# Reshaping a nanobody against a Desulfovibrio toxin-antitoxin protein

The target is the cytotoxic translational repressor of a toxin-antitoxin stability system from Candidatus Desulfovibrio trichonymphae.

Target sequence: MWTVKIHKKVKKTLKAPPVPVQKAVELLTFELRAGGPVAGTWPNYGKLGDNKHHCHLKKGKPAYVAVWLEVKKETQTIEVTYVGTHGKAPY

Starting nanobody: QVQLVESGGGLVQAGGSLRLACIASGRTDLIFAMAWFRQAPGKEREFVAAITTLTERTYYGESVKGRFTISRDNAKNTVYLQMNRLKPEDTAVYFCAAVGTYSSDLRNENVYQFWGQGTQVTVSS

Computed backbone of the complex, before any changes:
Amino acid sequence: MWTVKIHKKVKKTLKAPPVPVQKAVELLTFELRAGGPVAGTWPNYGKLGDNKHHCHLKKGKPAYVAVWLEVKKETQTIEVTYVGTHGKAPY
Amino acid sequence: QVQLVESGGGLVQAGGSLRLACIASGRTDLIFAMAWFRQAPGKEREFVAAITTLTERTYYGESVKGRFTISRDNAKNTVYLQMNRLKPEDTAVYFCAAVGTYSSDLRNENVYQFWGQGTQVTVSS
């Protein structure tokens, strides 16, 4: 079981995306808590480094993505650091 | 493995407000969502509101939308139901419920695994 946190900046904007994206974030965070940082069944899932991961939350335009970090290996902690459109993603 | 205890019920005049609380204990780290249901005498149990623990997405029954607010205090493993502009038809036993598995249908009482004993809310005219 993993600890999943949502960065304060992300929490402030979680209700802004369309409802399907909000539901996707809900499902993704549940799966990360249960199974850890590798979300291989999600669209366009990939590692962006040793501890940084991303996937798409919605097909079509604008594309929505999530980014999360494996914060501490010894505590099994994940932090969601970005939810938003692909164009503004921090990668 | 999860115990739920409701509080805050009572008698209130129509137009008044009450705040219910539901305190979770046990393996609360596994909870996906918590909800309120209510049952009036002679009626089926009715969905009132739900909230998810990680994203705090909220859901409301149509009869309470705009009047009731569900919220969560993560540090205390507590979910609240703020009930405003109460009407006599809000009179019921209010039950807290919780589920530890993902569900896309949090309005359905059958998805919930853990239930409190209920707290009586009575709204007089």
């Amino acid at each position: 079981m993993w600890t999943v946190k949502i960065h304060k900046k992300v929490k402030k904007t979680l209700k802004a995306p369309p409802v399907p994206v909000q539901k996707a974030v809900e499902l993704l965070t549940f799966e990360l808590r249960a199974g850890g940082p590798v979300a291989g069944t999600w669209p366009n899932y990939g590692k962006l480094g040793d501890n940084k991961h991303h996937c798409h939350l919605k097909k079509g335009k604008p594309a929505y993505v999530a980014v999360w970090l494996e914060v501490k290996k010894e505590t099994q902690t994940i932090e969601v650091t970005y939810v938003g459109t692909h164009g503004k993603a921090p990668y | 493995q999860v115990q739920l205890v409701e509080s805050g019920g009572g008698l209130v005049q129509a137009g008044g407000s009450l705040r219910l609380a539901c305190i979770a204990s046990g393996r609360t780290d596994l909870i996906f969502a918590m909800a309120w249901f209510r049952q009036a005498p002679g009626k089926e149990r009715e969905f009132v509101a739900a909230i998810t623990t990680l994203t705090e997405r909220t859901y409301y029954g149509e009869s309470v939308k705009g009047r009731f607010t569900i919220s969560r205090d993560n540090a205390k493993n507590t979910v609240y139901l703020q009930m405003n502009r109460l009407k006599p038809e809000d009179t019921a036993v209010y039950f807290c419920a919780a589920v530890g598995t993902y569900s896309s249908d949090l309005r359905n009482e059958n998805v919930y695994q853990f239930w409190g004993q209920g707290t009586q809310v009575t709204v007089s005219s």

Residues are numbered sequentially along each chain, without an antibody numbering scheme. The site centers on the target's helical residues Q22, K23, V25, E26, L27, T29, F30 and R33, with K11, loop residues M1, L14 and K15, and strand residues V4 and I6 nearby. At the start, the binder's CDR1 lies by the target's M1, F30 and R33, CDR2 covers L14 and much of Q22 through T29, and CDR3 rests its Y102 against E26, L27 and F30.

Every structure and binding effect here is inferred by computation, not observed. Each candidate makes replacements in the best binder so far, called the reference, and is compared with it.

Candidate 1. R57→L replaces a CDR2 arginine that hydrogen-bonds to the target's Q22 and leans on K23 and E26. Adding it to the binder should make binding tighter, so it enters the reference. The leucine settles against the target's L14, K15, Q22 and E26, while the binder's L54 reaches R33 and the S104 backbone bonds to K23. A nonpolar side chain probably suits L14 and removes a positive charge from a lysine-rich neighborhood.

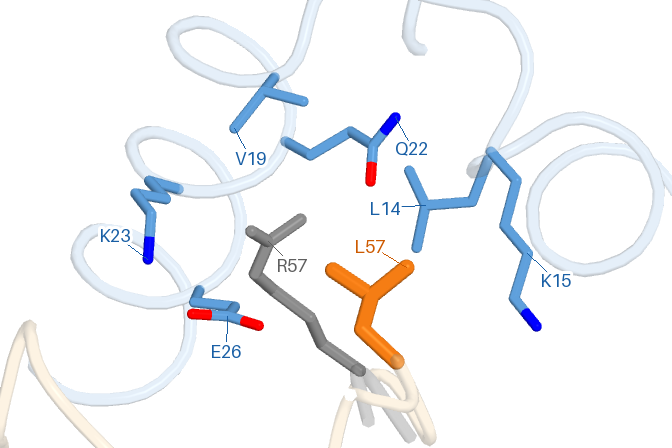
R57→L near the target's L14, K15, Q22, K23 and E26, with the old side chain gray, the new one orange and target residues blue. Here and below, any dashes link polar atoms that lie close in one sampled model; the text counts only contacts that most of the models share.

Candidate 2. F32→Y adds a hydroxyl to the CDR1 ring that sits against the target's F30. The modeled complex suggests that this loosens binding. The tyrosine hydrogen-bonds to E26 but leaves F30, and the binder's L54 trades R33 for V4. The new bond may not repay the cost of taking a hydroxyl out of water.

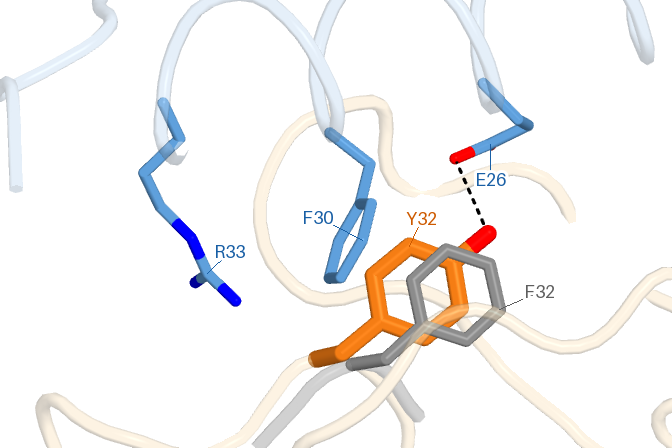
F32→Y with the target's E26, F30 and R33.

Candidate 3. L30→E changes a CDR1 residue whose backbone hydrogen-bonds to the target's R33. Our model estimates that binding diminishes sharply. The glutamate only grazes M1 and R33, forms no salt bridge and loses the backbone bond. Leucine may help hold the loop where R33 can reach it.

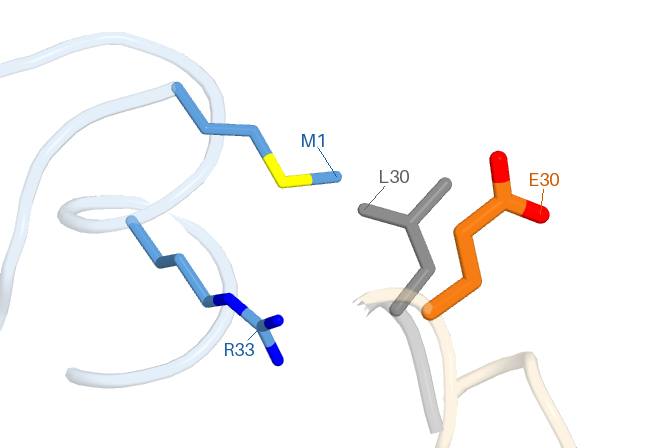
L30→E with the target's M1 and R33.

Candidate 4. T55→Y swaps out a small CDR2 residue nestled against the target's L14 and E26. With this modification, predicted affinity falls steeply. The model cannot place the binder reliably, so there are no new contacts to read. The ring is plausibly too large for the space.

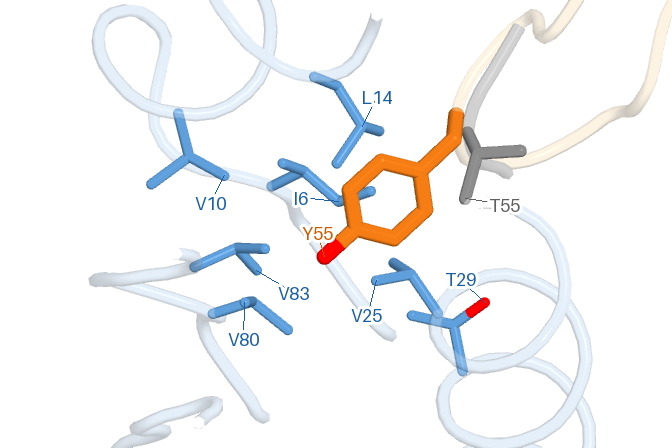
T55→Y laid onto the reference's pose, among target residues including I6, L14, V25 and T29.

Candidate 5. E56→Q neutralizes a CDR2 glutamate that lies against the target's K11 and forms a salt bridge with it. The result is likely a far poorer binder than the reference. The glutamine finds no lasting partner, and the binder's I31 loses its backbone bond to R33. Since the two side chains are similar in size, charge is the probable difference.

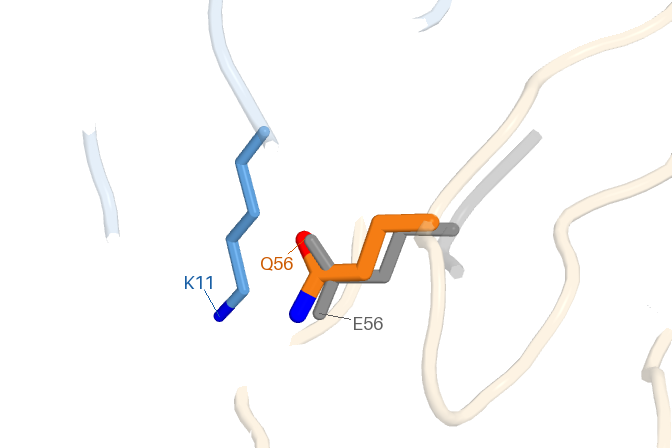
E56→Q with the target's K11.

Candidate 6. E56→D shortens that same partner of the target's K11 while keeping its charge. This should make binding tighter, and it joins R57→L in the reference. Aspartate preserves the contact and the salt bridge, and the binder's L54 gains the target's F30, although the binder's R72 now sits near the like-charged K11. A shorter acid may give up less freedom in making the same bridge.

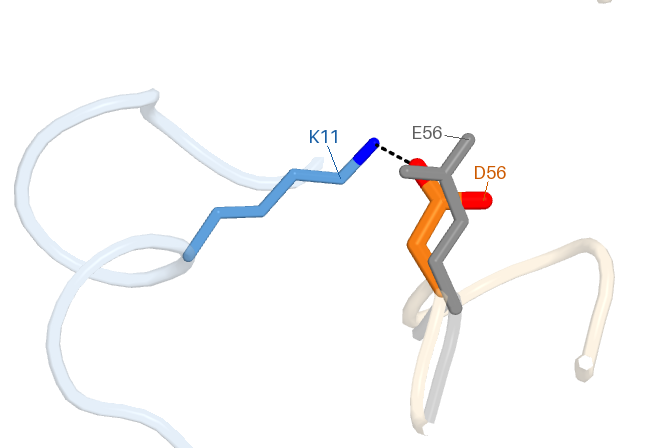
E56→D with the target's K11.

Candidate 7. L54→H alters a CDR2 leucine in contact with the target's T29, F30 and R33. The modeling suggests that this loosens binding greatly, and no dependable arrangement of the complex emerges. A rigid, polar ring may fit poorly where a nonpolar chain lay.

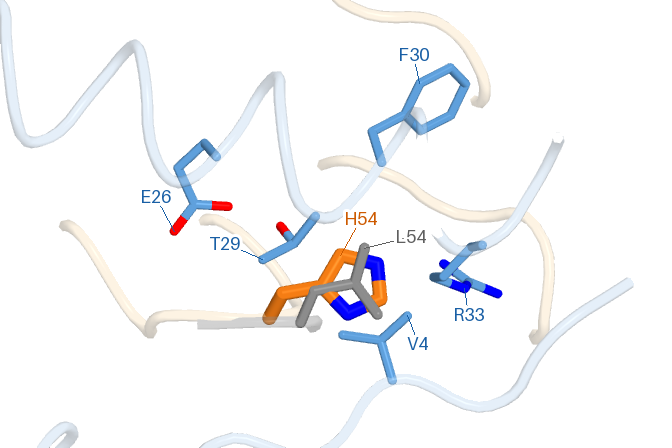
L54→H with the target's V4, T29, F30 and R33.

Candidate 8. F32→Y + S104→R changes both the ring against the target's F30 and a CDR3 serine whose backbone bonds to K23. Our model estimates much diminished binding. Y32 keeps F30 and bonds to the target's E26, but R104 only brushes K23. The binder's T52 and T55 gain hydrogen bonds to E26 as Y59 loses its own, T58 loses its backbone bond to K15, and D56 sits less closely against K11. CDR2 seems to be disturbed, though this pair alone cannot show which replacement is responsible.

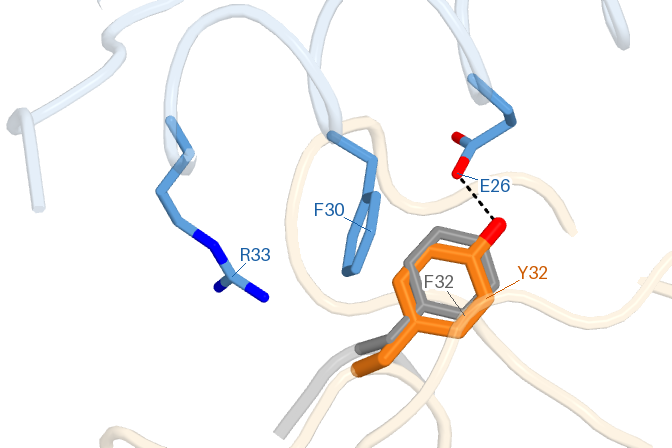
F32→Y with the target's E26, F30 and R33.

Candidate 9. D56→F + Y59→I replaces two CDR2 residues, one salt-bridged to the target's K11 and the other hydrogen-bonded to E26. Predicted affinity drops a long way, and the binder's placement becomes uncertain. Neither new side chain can make the polar interaction it displaces, but their effects cannot be separated.

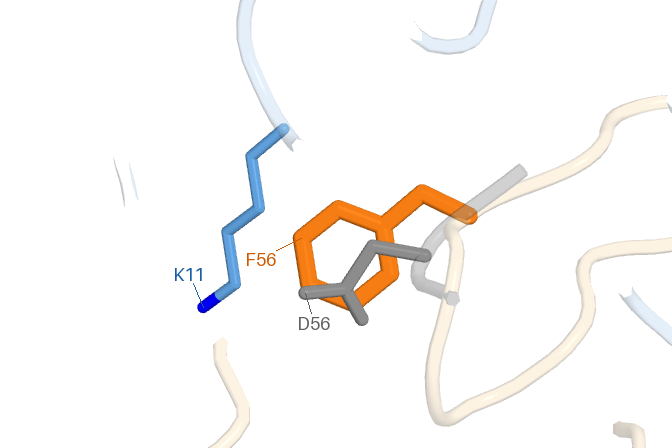
D56→F with the target's K11.

Candidate 10. F32→Y returns on its own, again changing the ring beside the target's F30, now in a reference that carries D56. This is likely a much poorer binder. Y32 bonds to E26 and retains F30, yet the binder's L54 loses F30 and L57 loses Q22. Tyrosine is therefore disfavored whether or not the ring contact survives, perhaps because its hydroxyl intrudes on the already well-surrounded E26.

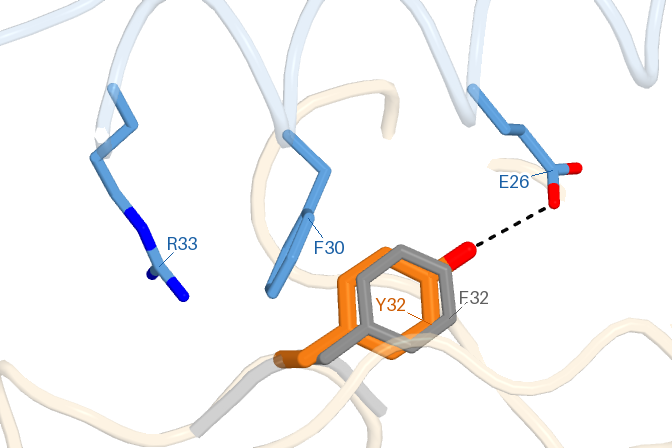
F32→Y with the target's E26, F30 and R33.

Candidate 11. T58→P changes a CDR2 residue whose backbone hydrogen-bonds to the target's K15. Adding it should leave binding about the same, and the reference keeps threonine. Proline rests against K15 without the bond, while the binder's D29 picks up M1 and T55 picks up E26. The added contact may offset the missing bond.

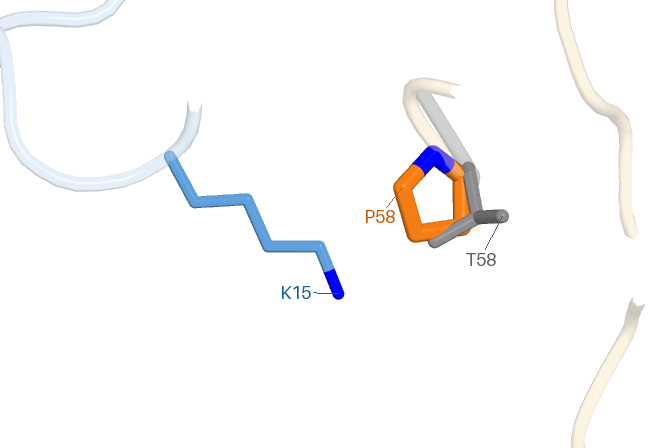
T58→P with the target's K15.

Candidate 12. L54→I + G100→I changes the leucine against the target's T29, F30 and R33, along with a CDR3 glycine that just skims F30 and R33. The modeled complex suggests tighter binding, and both replacements enter the reference. I54 contacts V4, T29 and R33, while I100 only skims F30. The binder's T55 reaches I6, L57 lets go of Q22, and R72 is no longer close to K11. Better contact with the target's nonpolar strand residues could explain the gain, as could a stiffer CDR3, so neither replacement can claim it alone.

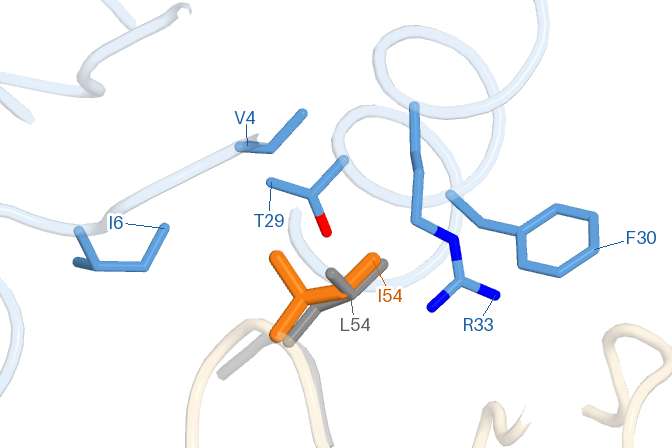
L54→I with the target's V4, I6, T29, F30 and R33.

Candidate 13. L57→R restores the original arginine where leucine touches the target's L14, K15 and E26. Our model estimates a large loss of binding. The arginine lies against V19 and E26, close to the positive K23, and the binder's R72 again nears K11. The binder also loses the I31 bond to R33, the F32 contact with F30 and the I54 contact with V4. As in candidate 1, charge repulsion and poorer nonpolar contact probably count against arginine.

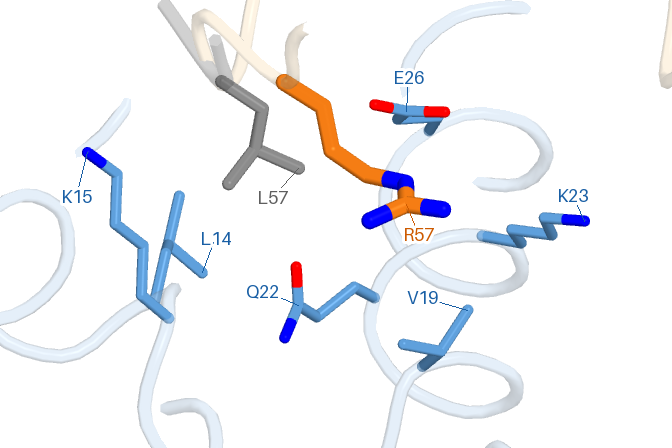
L57→R with the target's L14, K15, V19, K23 and E26.

Candidate 14. I54→N puts an amide in place of the side chain touching the target's V4, T29 and R33. Predicted affinity falls sharply. Asparagine stays against T29 and hydrogen-bonds to its backbone, but gives up V4 and R33, and the binder's T55 loses I6. The bond appears to be a poor trade for nonpolar contact.

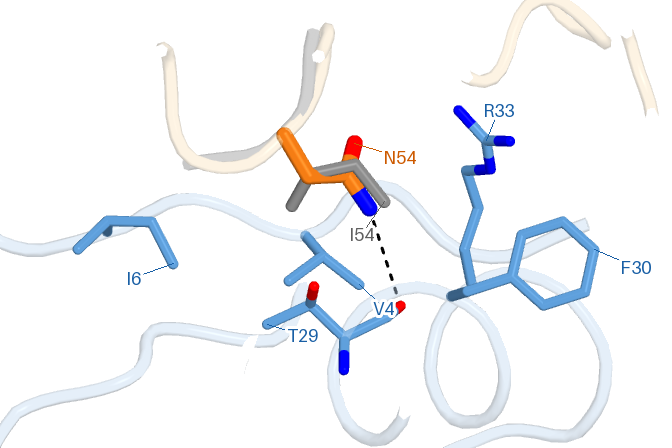
I54→N with the target's V4, I6, T29 and R33.

Candidate 15. F32→L + D56→I replaces the binder's partners for the target's F30 and K11. This is likely a far poorer binder, and the model settles on no trustworthy complex. Losing the acid could be enough, judging by candidate 5, so the effect of leucine at 32 remains unknown.

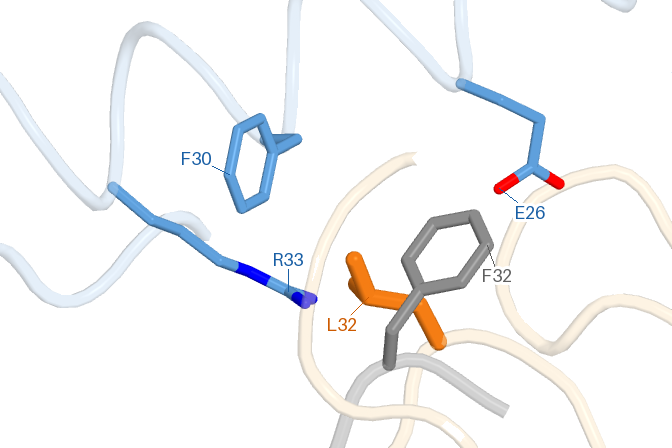
F32→L with the target's E26, F30 and R33.

Candidate 16. S104→R, this time alone, changes the serine whose backbone bonds to the target's K23. It should make little difference to binding, and serine stays. The bond persists, and the binder's I54 gains I6. A backbone interaction can plausibly tolerate a new side chain. Together with candidate 10, this points to F32→Y as the main problem in candidate 8, though the reference has since changed.

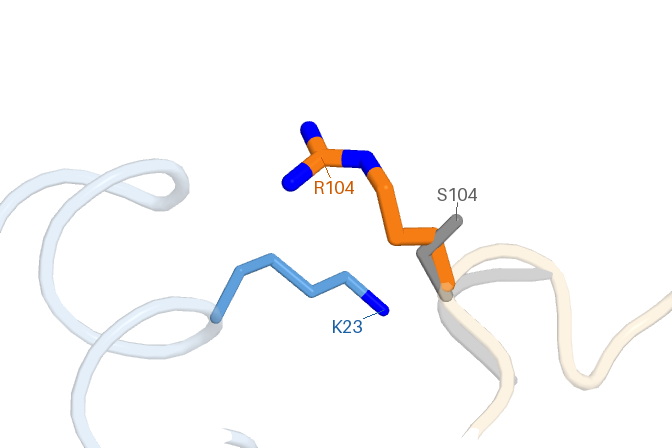
S104→R with the target's K23.

Candidate 17. T53→S trims a methyl group from a CDR2 residue in only glancing contact with the target's R33. The modeling suggests essentially unchanged binding, and the reference stands. Serine is just as marginal to R33, the target's I6 passes from the binder's T55 to I54, and L57 regains Q22. The methyl group seems to contribute little.

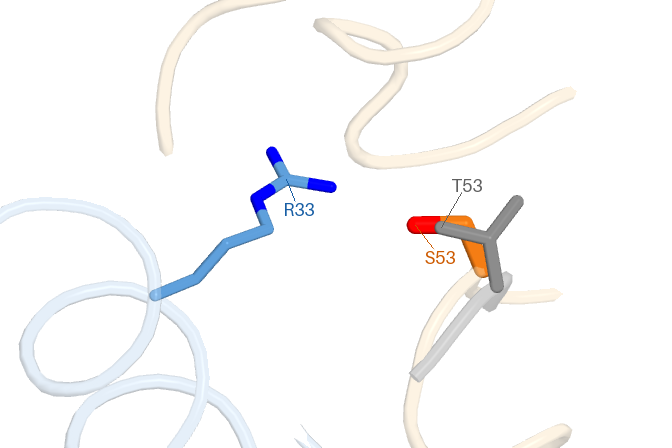
T53→S with the target's R33.

Candidate 18. I31→L + I54→Y changes a CDR1 residue whose backbone bonds to the target's R33 and the CDR2 residue against V4, T29 and R33. Our model estimates greatly diminished binding and offers no reliable placement. A bulky, polar ring at 54 is a reasonable suspect after candidate 7, but I31→L is never tested alone.

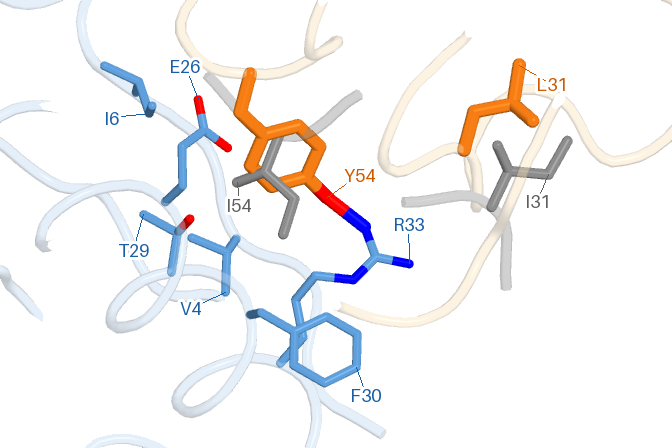
I54→Y + I31→L with the target's V4, I6, T29, F30 and R33.

The best design overall is candidate 12, which carries L54→I + E56→D + R57→L + G100→I. It is predicted to bind far better than the starting nanobody, and its interface is modeled with confidence.

Final sequence: QVQLVESGGGLVQAGGSLRLACIASGRTDLIFAMAWFRQAPGKEREFVAAITTITDLTYYGESVKGRFTISRDNAKNTVYLQMNRLKPEDTAVYFCAAVITYSSDLRNENVYQFWGQGTQVTVSS

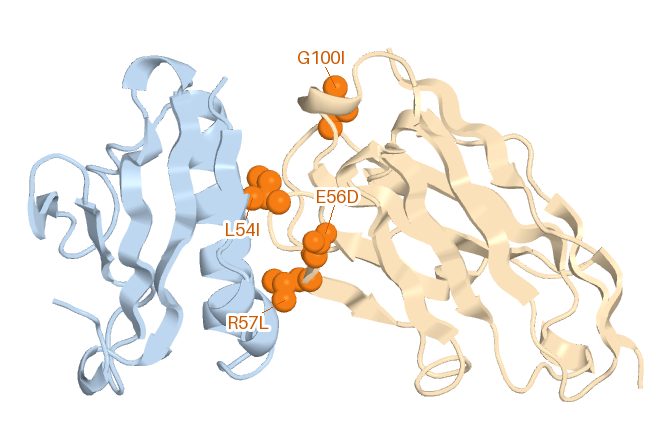
The whole final complex, with the target pale blue, the binder pale orange and the side chains that differ from the start as orange spheres.

Against this target, the predictions favor a CDR2 with compact, largely nonpolar side chains around one acid. Binder position 54 suits isoleucine or leucine against the target's T29 and R33, with isoleucine also reaching V4. Position 55 suits a small threonine by I6 and L14, and 57 suits leucine by L14, K15 and E26. Position 56 calls for a negative charge facing K11, preferably aspartate.

Around that core, the favored design keeps the binder's F32 against the target's F30, the L30 and I31 backbones bonded to R33, T52 and Y59 bonded to E26, and Y102 across E26, L27 and F30. It also carries I100, whose own contribution is unresolved. Binder positions 53, 58 and 104 tolerate the replacements tried, without a predicted gain.

The predictions argue against glutamate at binder position 30, tyrosine at 32 or 55, polar side chains at 54, a neutral residue at 56 and arginine at 57. An extra hydrogen bond is no reason in itself to accept a replacement: both Y32 and N54 make one, and both are predicted to weaken binding.